Target, a DUF2000 domain-containing protein from Actinomycetes: MQTKVALVLREDLPTAHAANTSAVLALSLGGRIGDSVGRDGEDASGGVHPGLNTHPIPVLTASAQELHLLLERARTTEGVQFVSLTETARRARDYEDYLTDLKATGAEELEYLGVIVHGPRSSVSRLTRRFSLL

Starting antibody Fv, heavy and light variable domains: VH: EVQLLESGGGLVQPGGSLRLTCATSGFTISKTSMSWVRQAPGKGLEWVSSYSGGNDSTYYADSVKGRFTISRDNSKSTLSLHMNSLRAEDSALYFCAKSLEGLLFPMGFDSWGQGTLVTVSS VL: DIQMTQSPSTLSASVGDRVTITCRASQSISYDLAWYQQKPGKAPKLLIYTADTLESGVPSRFSGSGSGTEFTLTISSLQPDDFATYYCQHYVSYPYTFGQGTKVEIK

Structure prediction before any mutation:
């Protein structure tokens, strides 16, 4: 229990965008951190259930400005990994267009939809303690 | 080149059934969200049904739920709309439309067929 | 369900005029808004997606703006080919819905 995950969504997203953003961020983080999936389970009828993510993932909300600040702090916090999703990605036609558009967009102009962070429990807690659940 | 061609429209009595077919080419139908959109004479556009490219889910407007069934045949590159229990208000030009696929989700309809006319008349 | 309301319903204009059509969503759709042009007897044609991105081959006199609940389609200098009916449509979630349409007529 040395590490923690937290997912922070921008407030006021349409439900479909909040759901999609959460899925994209969690999948992307899972590919980076490894060892996040437990073993398969068996139910009382003998059915096999593929293993699940073992990290608790509280889902928090923040303003657009607060997401910018969270990312600035995460970039300078040792041991913390993060993935962010922007409107630049959601508006893109494919991954190469996304990279091109991102390169043409200054940091202050990015519109974040959400951020997922992983790292030492104390660091992640410090980064995210101010945000409300859901 | 993307091409969409609807067929199967015609004159039918109230309570009758029709099957519309959209023949497609120039893209991979199995990875693309497809829709039916209709337009009654002199009226605006109304979304009817969609077949999701990502997970094979089907969706229907409330006005057609339980009466219409959308399906897809990947091997033939066709989209179908099976319409049952037809009503006068279902009379319209029916368009097949292809979603513009984005990085994360489908966007607007970037290709449309010419439409097939359905007339429900007693 | 999200309702899309266009205004005006009909617009009379002359060649060379700047034309503005508005579209309002009953709840936030972020940038998930498309604009279509439809001429009589023809299928709709995509003009703009993601609120402000021109589809390939669409003349630069067309532009879109807005996010959230209010959106605008602008034609900077109306041309003869632009007399048509215009529809907005959201695609944030099902059901998708269209605005009622705006008919742009010659004055």

The site centered on the target's stretch from Leu85 to Tyr98, where helical Arg90 and Arg91 led into a loop carrying Ala92, Arg93 and Asp94. Pro14, His17 and Glu111 also took part. The heavy chain met this surface through CDR-H3, and the light chain mainly through its three CDRs. Antibody residues are labeled heavy or light and numbered sequentially along each chain; all other residues are the target's.

All structures and changes in binding were computed, and none was measured. Each design was compared with the parent sequence, meaning the best one up to that point.

## Design 1: heavy L103Q

Following heavy L103Q, the target was predicted to be bound worse than by the parent sequence. In CDR-H3, heavy Leu103 had packed against Ala89, Ala92, Asp94, Tyr95 and Tyr98, with main-chain hydrogen bonds to Ala92 and Arg93. Glutamine kept those bonds and added one to the Tyr95 backbone, but lost Ala89 and Tyr98. Light Ser30 also lost its bond to Glu87. The polar amide probably suited this largely nonpolar patch less well.

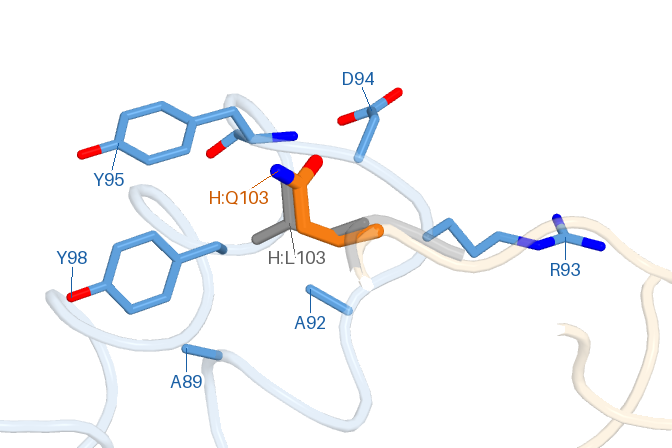
Heavy L103Q is shown with the old side chain gray, the new one orange, and target Ala89, Ala92, Arg93, Asp94, Tyr95 and Tyr98 blue. In every panel, a dashed line is a polar contact in that particular model; the discussion ignores those that don't recur across predictions.

## Design 2: heavy E101Q

Heavy E101Q left the predicted interaction essentially alone, and the parent stayed. Glutamate and glutamine both only grazed Arg93 from CDR-H3, although heavy Met107 picked up contact with Arg91. The negative charge apparently contributed little from this distance.

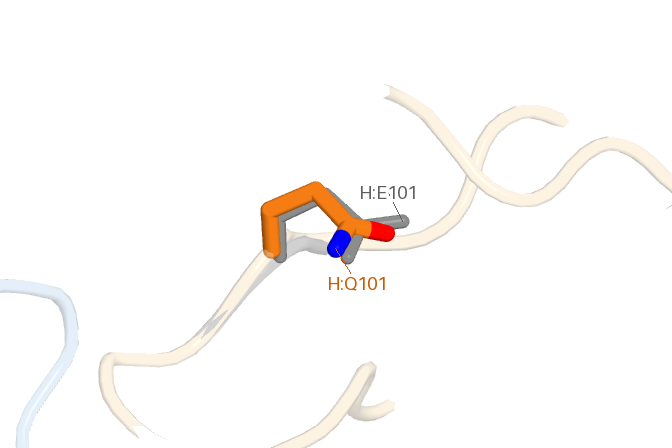
Heavy E101Q is shown with no target residue near enough to be drawn.

## Design 3: light D32Y

Under light D32Y, the modelled interface became far weaker. Light Asp32, in CDR-L1, had hydrogen-bonded to His17 and formed a salt bridge with Arg90. Tyrosine kept a bond to His17 and packed against both, but had no charge to offer the arginine. Heavy Leu103 and Met107 also lost contacts with Arg93. New contacts elsewhere, including a salt bridge from light Glu55 to Arg93, evidently did not compensate.

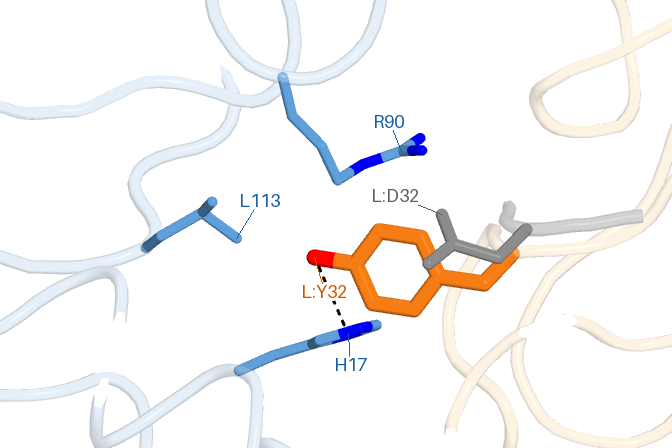
Light D32Y is shown with target His17, Arg90 and Leu113.

## Design 4: light I29K

With light I29K, the target was expected to be bound far worse than by the parent. Light Ile29 had only brushed Pro14 and His17, and the mutant could not be placed reliably, so its contacts offered no explanation. This position usually points inward to support CDR-L1, and a charge there may have disturbed the loop.

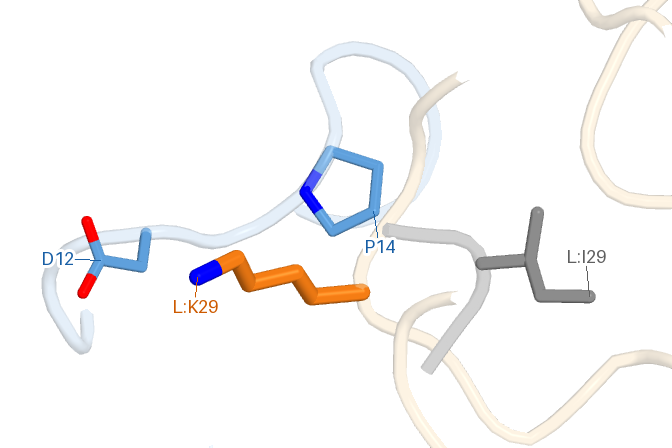
Light I29K is shown near target Asp12 and Pro14.

## Design 5: light D52N

Light D52N made little difference to the computed interaction and was not kept. In CDR-L2, the salt bridge from light Asp52 to Arg91 became a hydrogen bond from asparagine. A neutral polar partner seemed sufficient for this arginine.

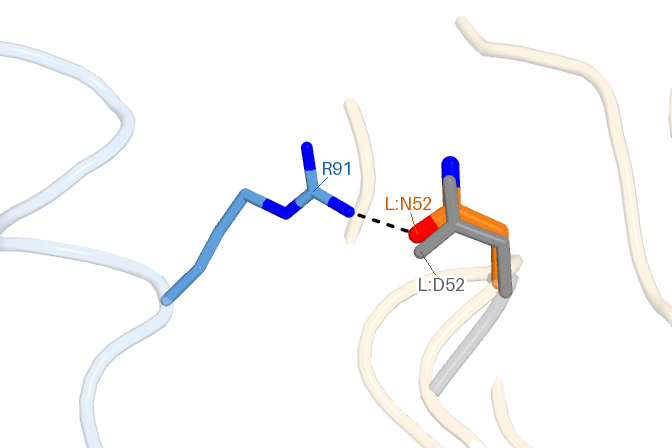
Light D52N is shown with target Arg91.

## Design 6: heavy G102E

Under heavy G102E, the predicted interface weakened. Like glycine, the glutamate made only marginal contact with Ala92 and Arg93, but its CDR-H3 neighbors shifted. Heavy Leu103 lost Ala89 and Tyr98, and heavy Leu104 lost Leu85, while new contacts formed with Asn20, His17 and Arg93. Glycine allows backbone shapes that other residues resist, and it may have been needed to seat both leucines.

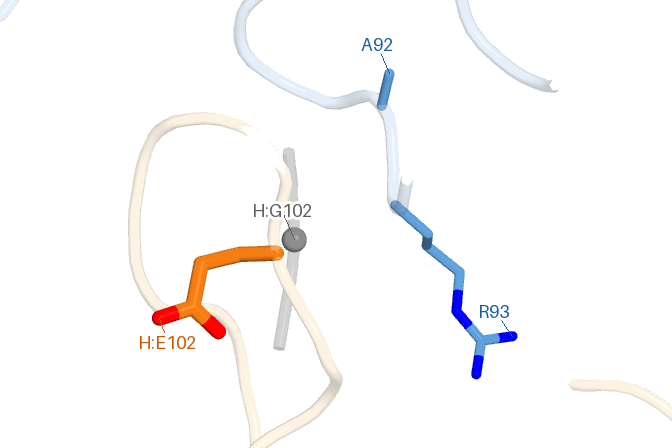
Heavy G102E is shown with target Ala92 and Arg93.

## Design 7: light Y49F

Following light Y49F, the target was predicted to be bound about as well as by the parent, which was retained. This framework position packed against Arg93 with either side chain. The aromatic ring therefore appeared to supply the contact, with little help from the hydroxyl.

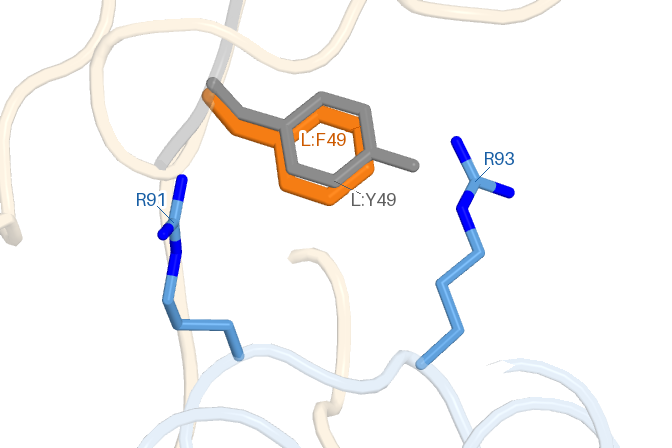
Light Y49F is shown with target Arg91 and Arg93.

## Design 8: heavy L103P

Heavy L103P greatly weakened the modelled interaction. Proline packed only against Ala92 and Arg93, giving up leucine's reach to Ala89, Asp94, Tyr95 and Tyr98 along with the main-chain hydrogen bonds. Proline has no backbone NH to donate and restricts loop shape. Losing both packing and backbone pairing probably explained why this cost more than glutamine had, despite gains elsewhere at His17, Arg91 and Arg93.

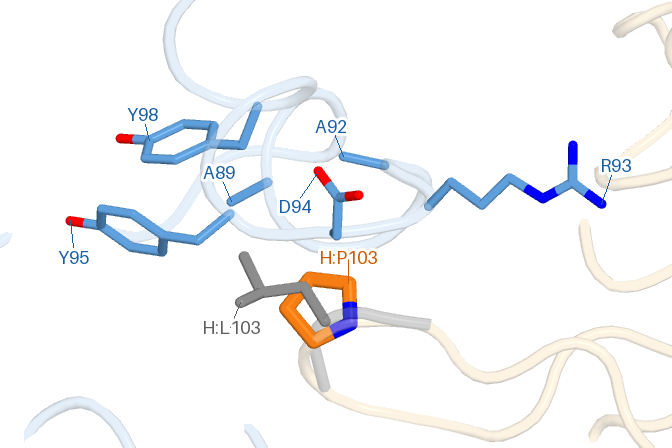
Heavy L103P is shown with target Ala89, Ala92, Arg93, Asp94, Tyr95 and Tyr98.

## Design 9: light T50K

With light T50K, the computed interface became weaker. Light Thr50, in CDR-L2, had packed against Arg91 and hydrogen-bonded to it through its own backbone. Lysine still packed there but bonded to the arginine's backbone instead, and heavy Leu103 lost Ala89. A long, positive side chain may have fitted poorly so close against Arg91.

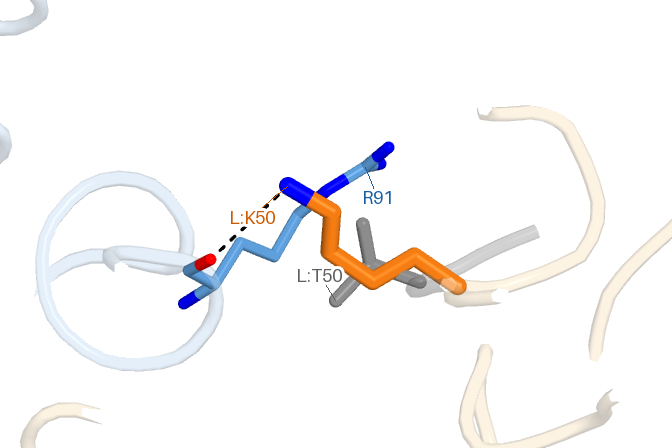
Light T50K is shown with target Arg91.

## Design 10: heavy M107F

Following heavy M107F, the target was predicted to be bound better, and this design became the parent sequence. In CDR-H3, heavy Met107 had packed only against Arg93, whereas phenylalanine extended across Arg91, Ala92 and Arg93. A flat, rigid ring can lie against arginine's aliphatic stem and planar charged group, which plausibly explained the gain.

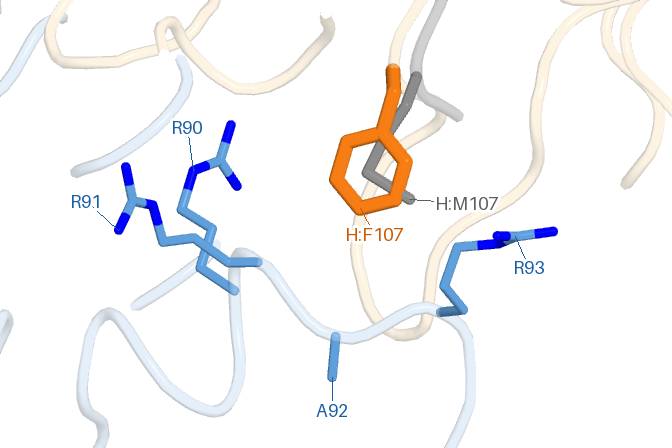
Heavy M107F is shown with target Arg90, Arg91, Ala92 and Arg93.

## Design 11: light S30G

Light S30G strengthened the predicted interaction and joined heavy M107F in the parent. In CDR-L1, light Ser30 had packed against Pro14 and hydrogen-bonded to Glu87, while glycine merely skimmed Pro14 and His17. The contacts did not explain the improvement. Glycine may have relieved strain in the loop, and the bond to Glu87 was apparently dispensable.

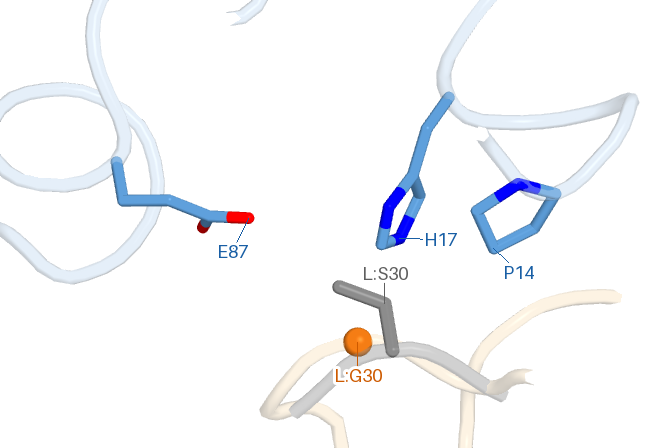
Light S30G is shown with target Pro14, His17 and Glu87.

## Design 12: heavy L103W

Under heavy L103W, the modelled interface was weaker than the new parent's. Tryptophan covered the same residues as leucine and added a hydrogen bond to the Ala89 backbone. However, the main-chain bond to Ala92 disappeared, and heavy Leu104 lost Leu85. The bulky ring probably displaced the loop, suggesting that size mattered here as well as hydrophobicity.

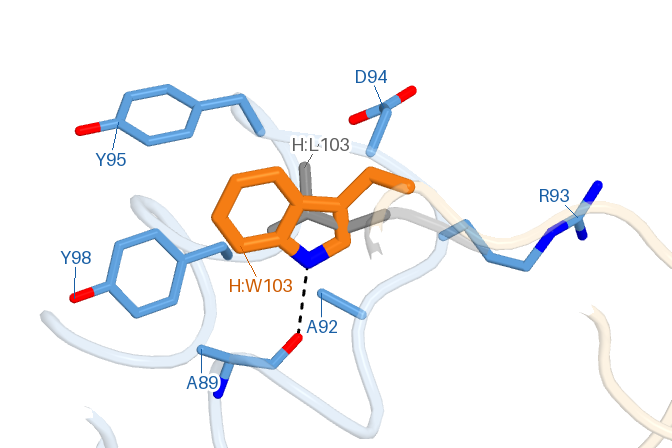
Heavy L103W is shown with target Ala89, Ala92, Arg93, Asp94, Tyr95 and Tyr98.

## Design 13: light D32N

With light D32N, the target was expected to be bound far worse than by the parent. The salt bridge to Arg90 became a neutral hydrogen bond, and the bond to His17 gave way to simple packing. Heavy Leu104 lost Ala89, while heavy Phe105 gained His17. Asparagine is nearly the size of aspartate, so this result and the tyrosine result together pointed to the negative charge. The same exchange had been tolerated at light 52, so salt bridges were evidently not equal in value.

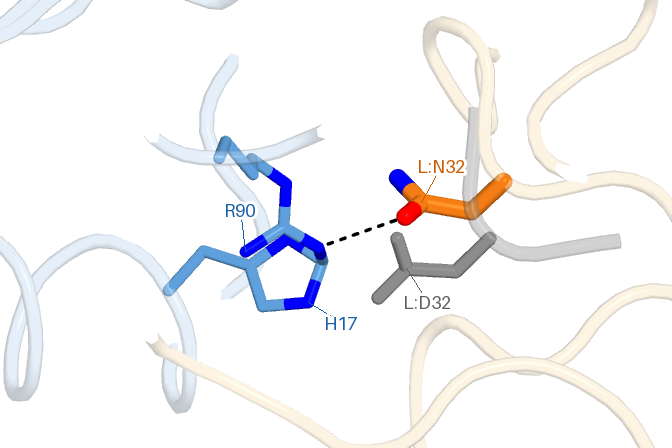
Light D32N is shown with target His17 and Arg90.

## Design 14: light T53K

Light T53K strengthened the computed interaction and was carried forward. Light Thr53, in CDR-L2, had scarcely reached Arg91. The longer lysine hydrogen-bonded to that residue's backbone and formed a salt bridge with Asp101. Lysine at light 50 had also reached the Arg91 backbone, so the difference probably lay in finding an acidic partner without disturbing existing contacts.

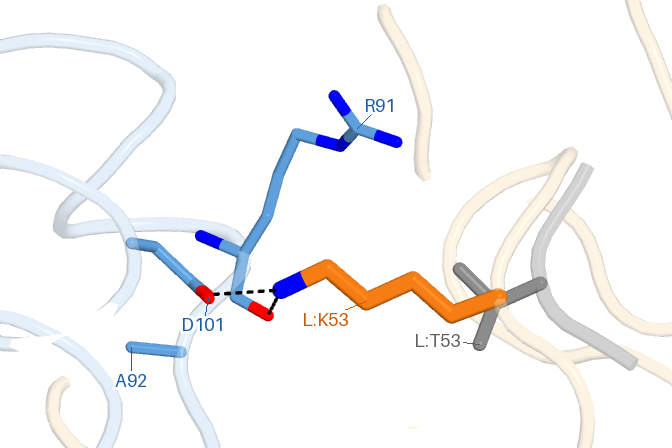
Light T53K is shown with target Arg91, Ala92 and Asp101.

## What the target wanted

The best design combined heavy M107F, light S30G and light T53K. Its interface was modelled with confidence, and it was predicted to bind far better than the starting antibody.

Final sequence: VH: EVQLLESGGGLVQPGGSLRLTCATSGFTISKTSMSWVRQAPGKGLEWVSSYSGGNDSTYYADSVKGRFTISRDNSKSTLSLHMNSLRAEDSALYFCAKSLEGLLFPFGFDSWGQGTLVTVSS VL: DIQMTQSPSTLSASVGDRVTITCRASQSIGYDLAWYQQKPGKAPKLLIYTADKLESGVPSRFSGSGSGTEFTLTISSLQPDDFATYYCQHYVSYPYTFGQGTKVEIK

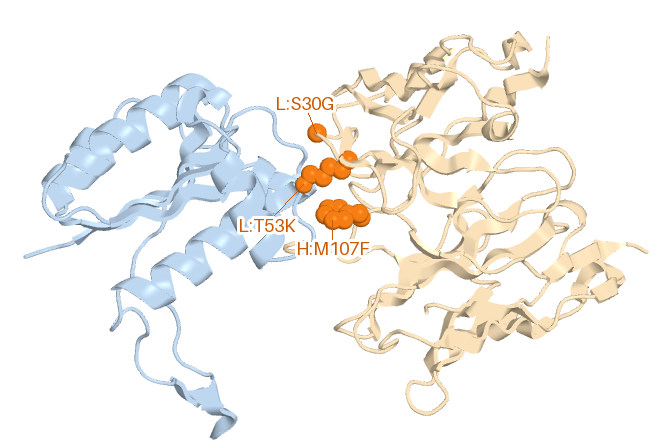
The final complex is shown with the target pale blue, the antibody pale orange and the side chains that differ from the start as orange spheres.

The predictions favored a medium-sized hydrophobic residue at heavy 103, with leucine packing toward Ala89, Tyr95 and Tyr98 and its backbone pairing with Ala92 and Arg93. They also favored a negative charge at light 32, facing Arg90 and His17. Around these anchors, they preferred an aromatic ring at heavy 107 across Arg91 to Arg93, lysine at light 53 reaching Asp101, and glycine at heavy 102 and light 30.

Light 49 accepted either ring tried, and light 52 and heavy 101 each accepted an amide in place of the acid. Heavy Leu104, heavy Phe105, light Tyr31 and light Val92 also lined the interface, but their preferences went untested.

The predictions argued against polar, bulky or proline replacements at heavy 103, loss of the charge at light 32, glutamate at heavy 102, and lysine at light 29 or 50. New contacts tended to help when they left the anchors in place, and did not rescue designs that disturbed them.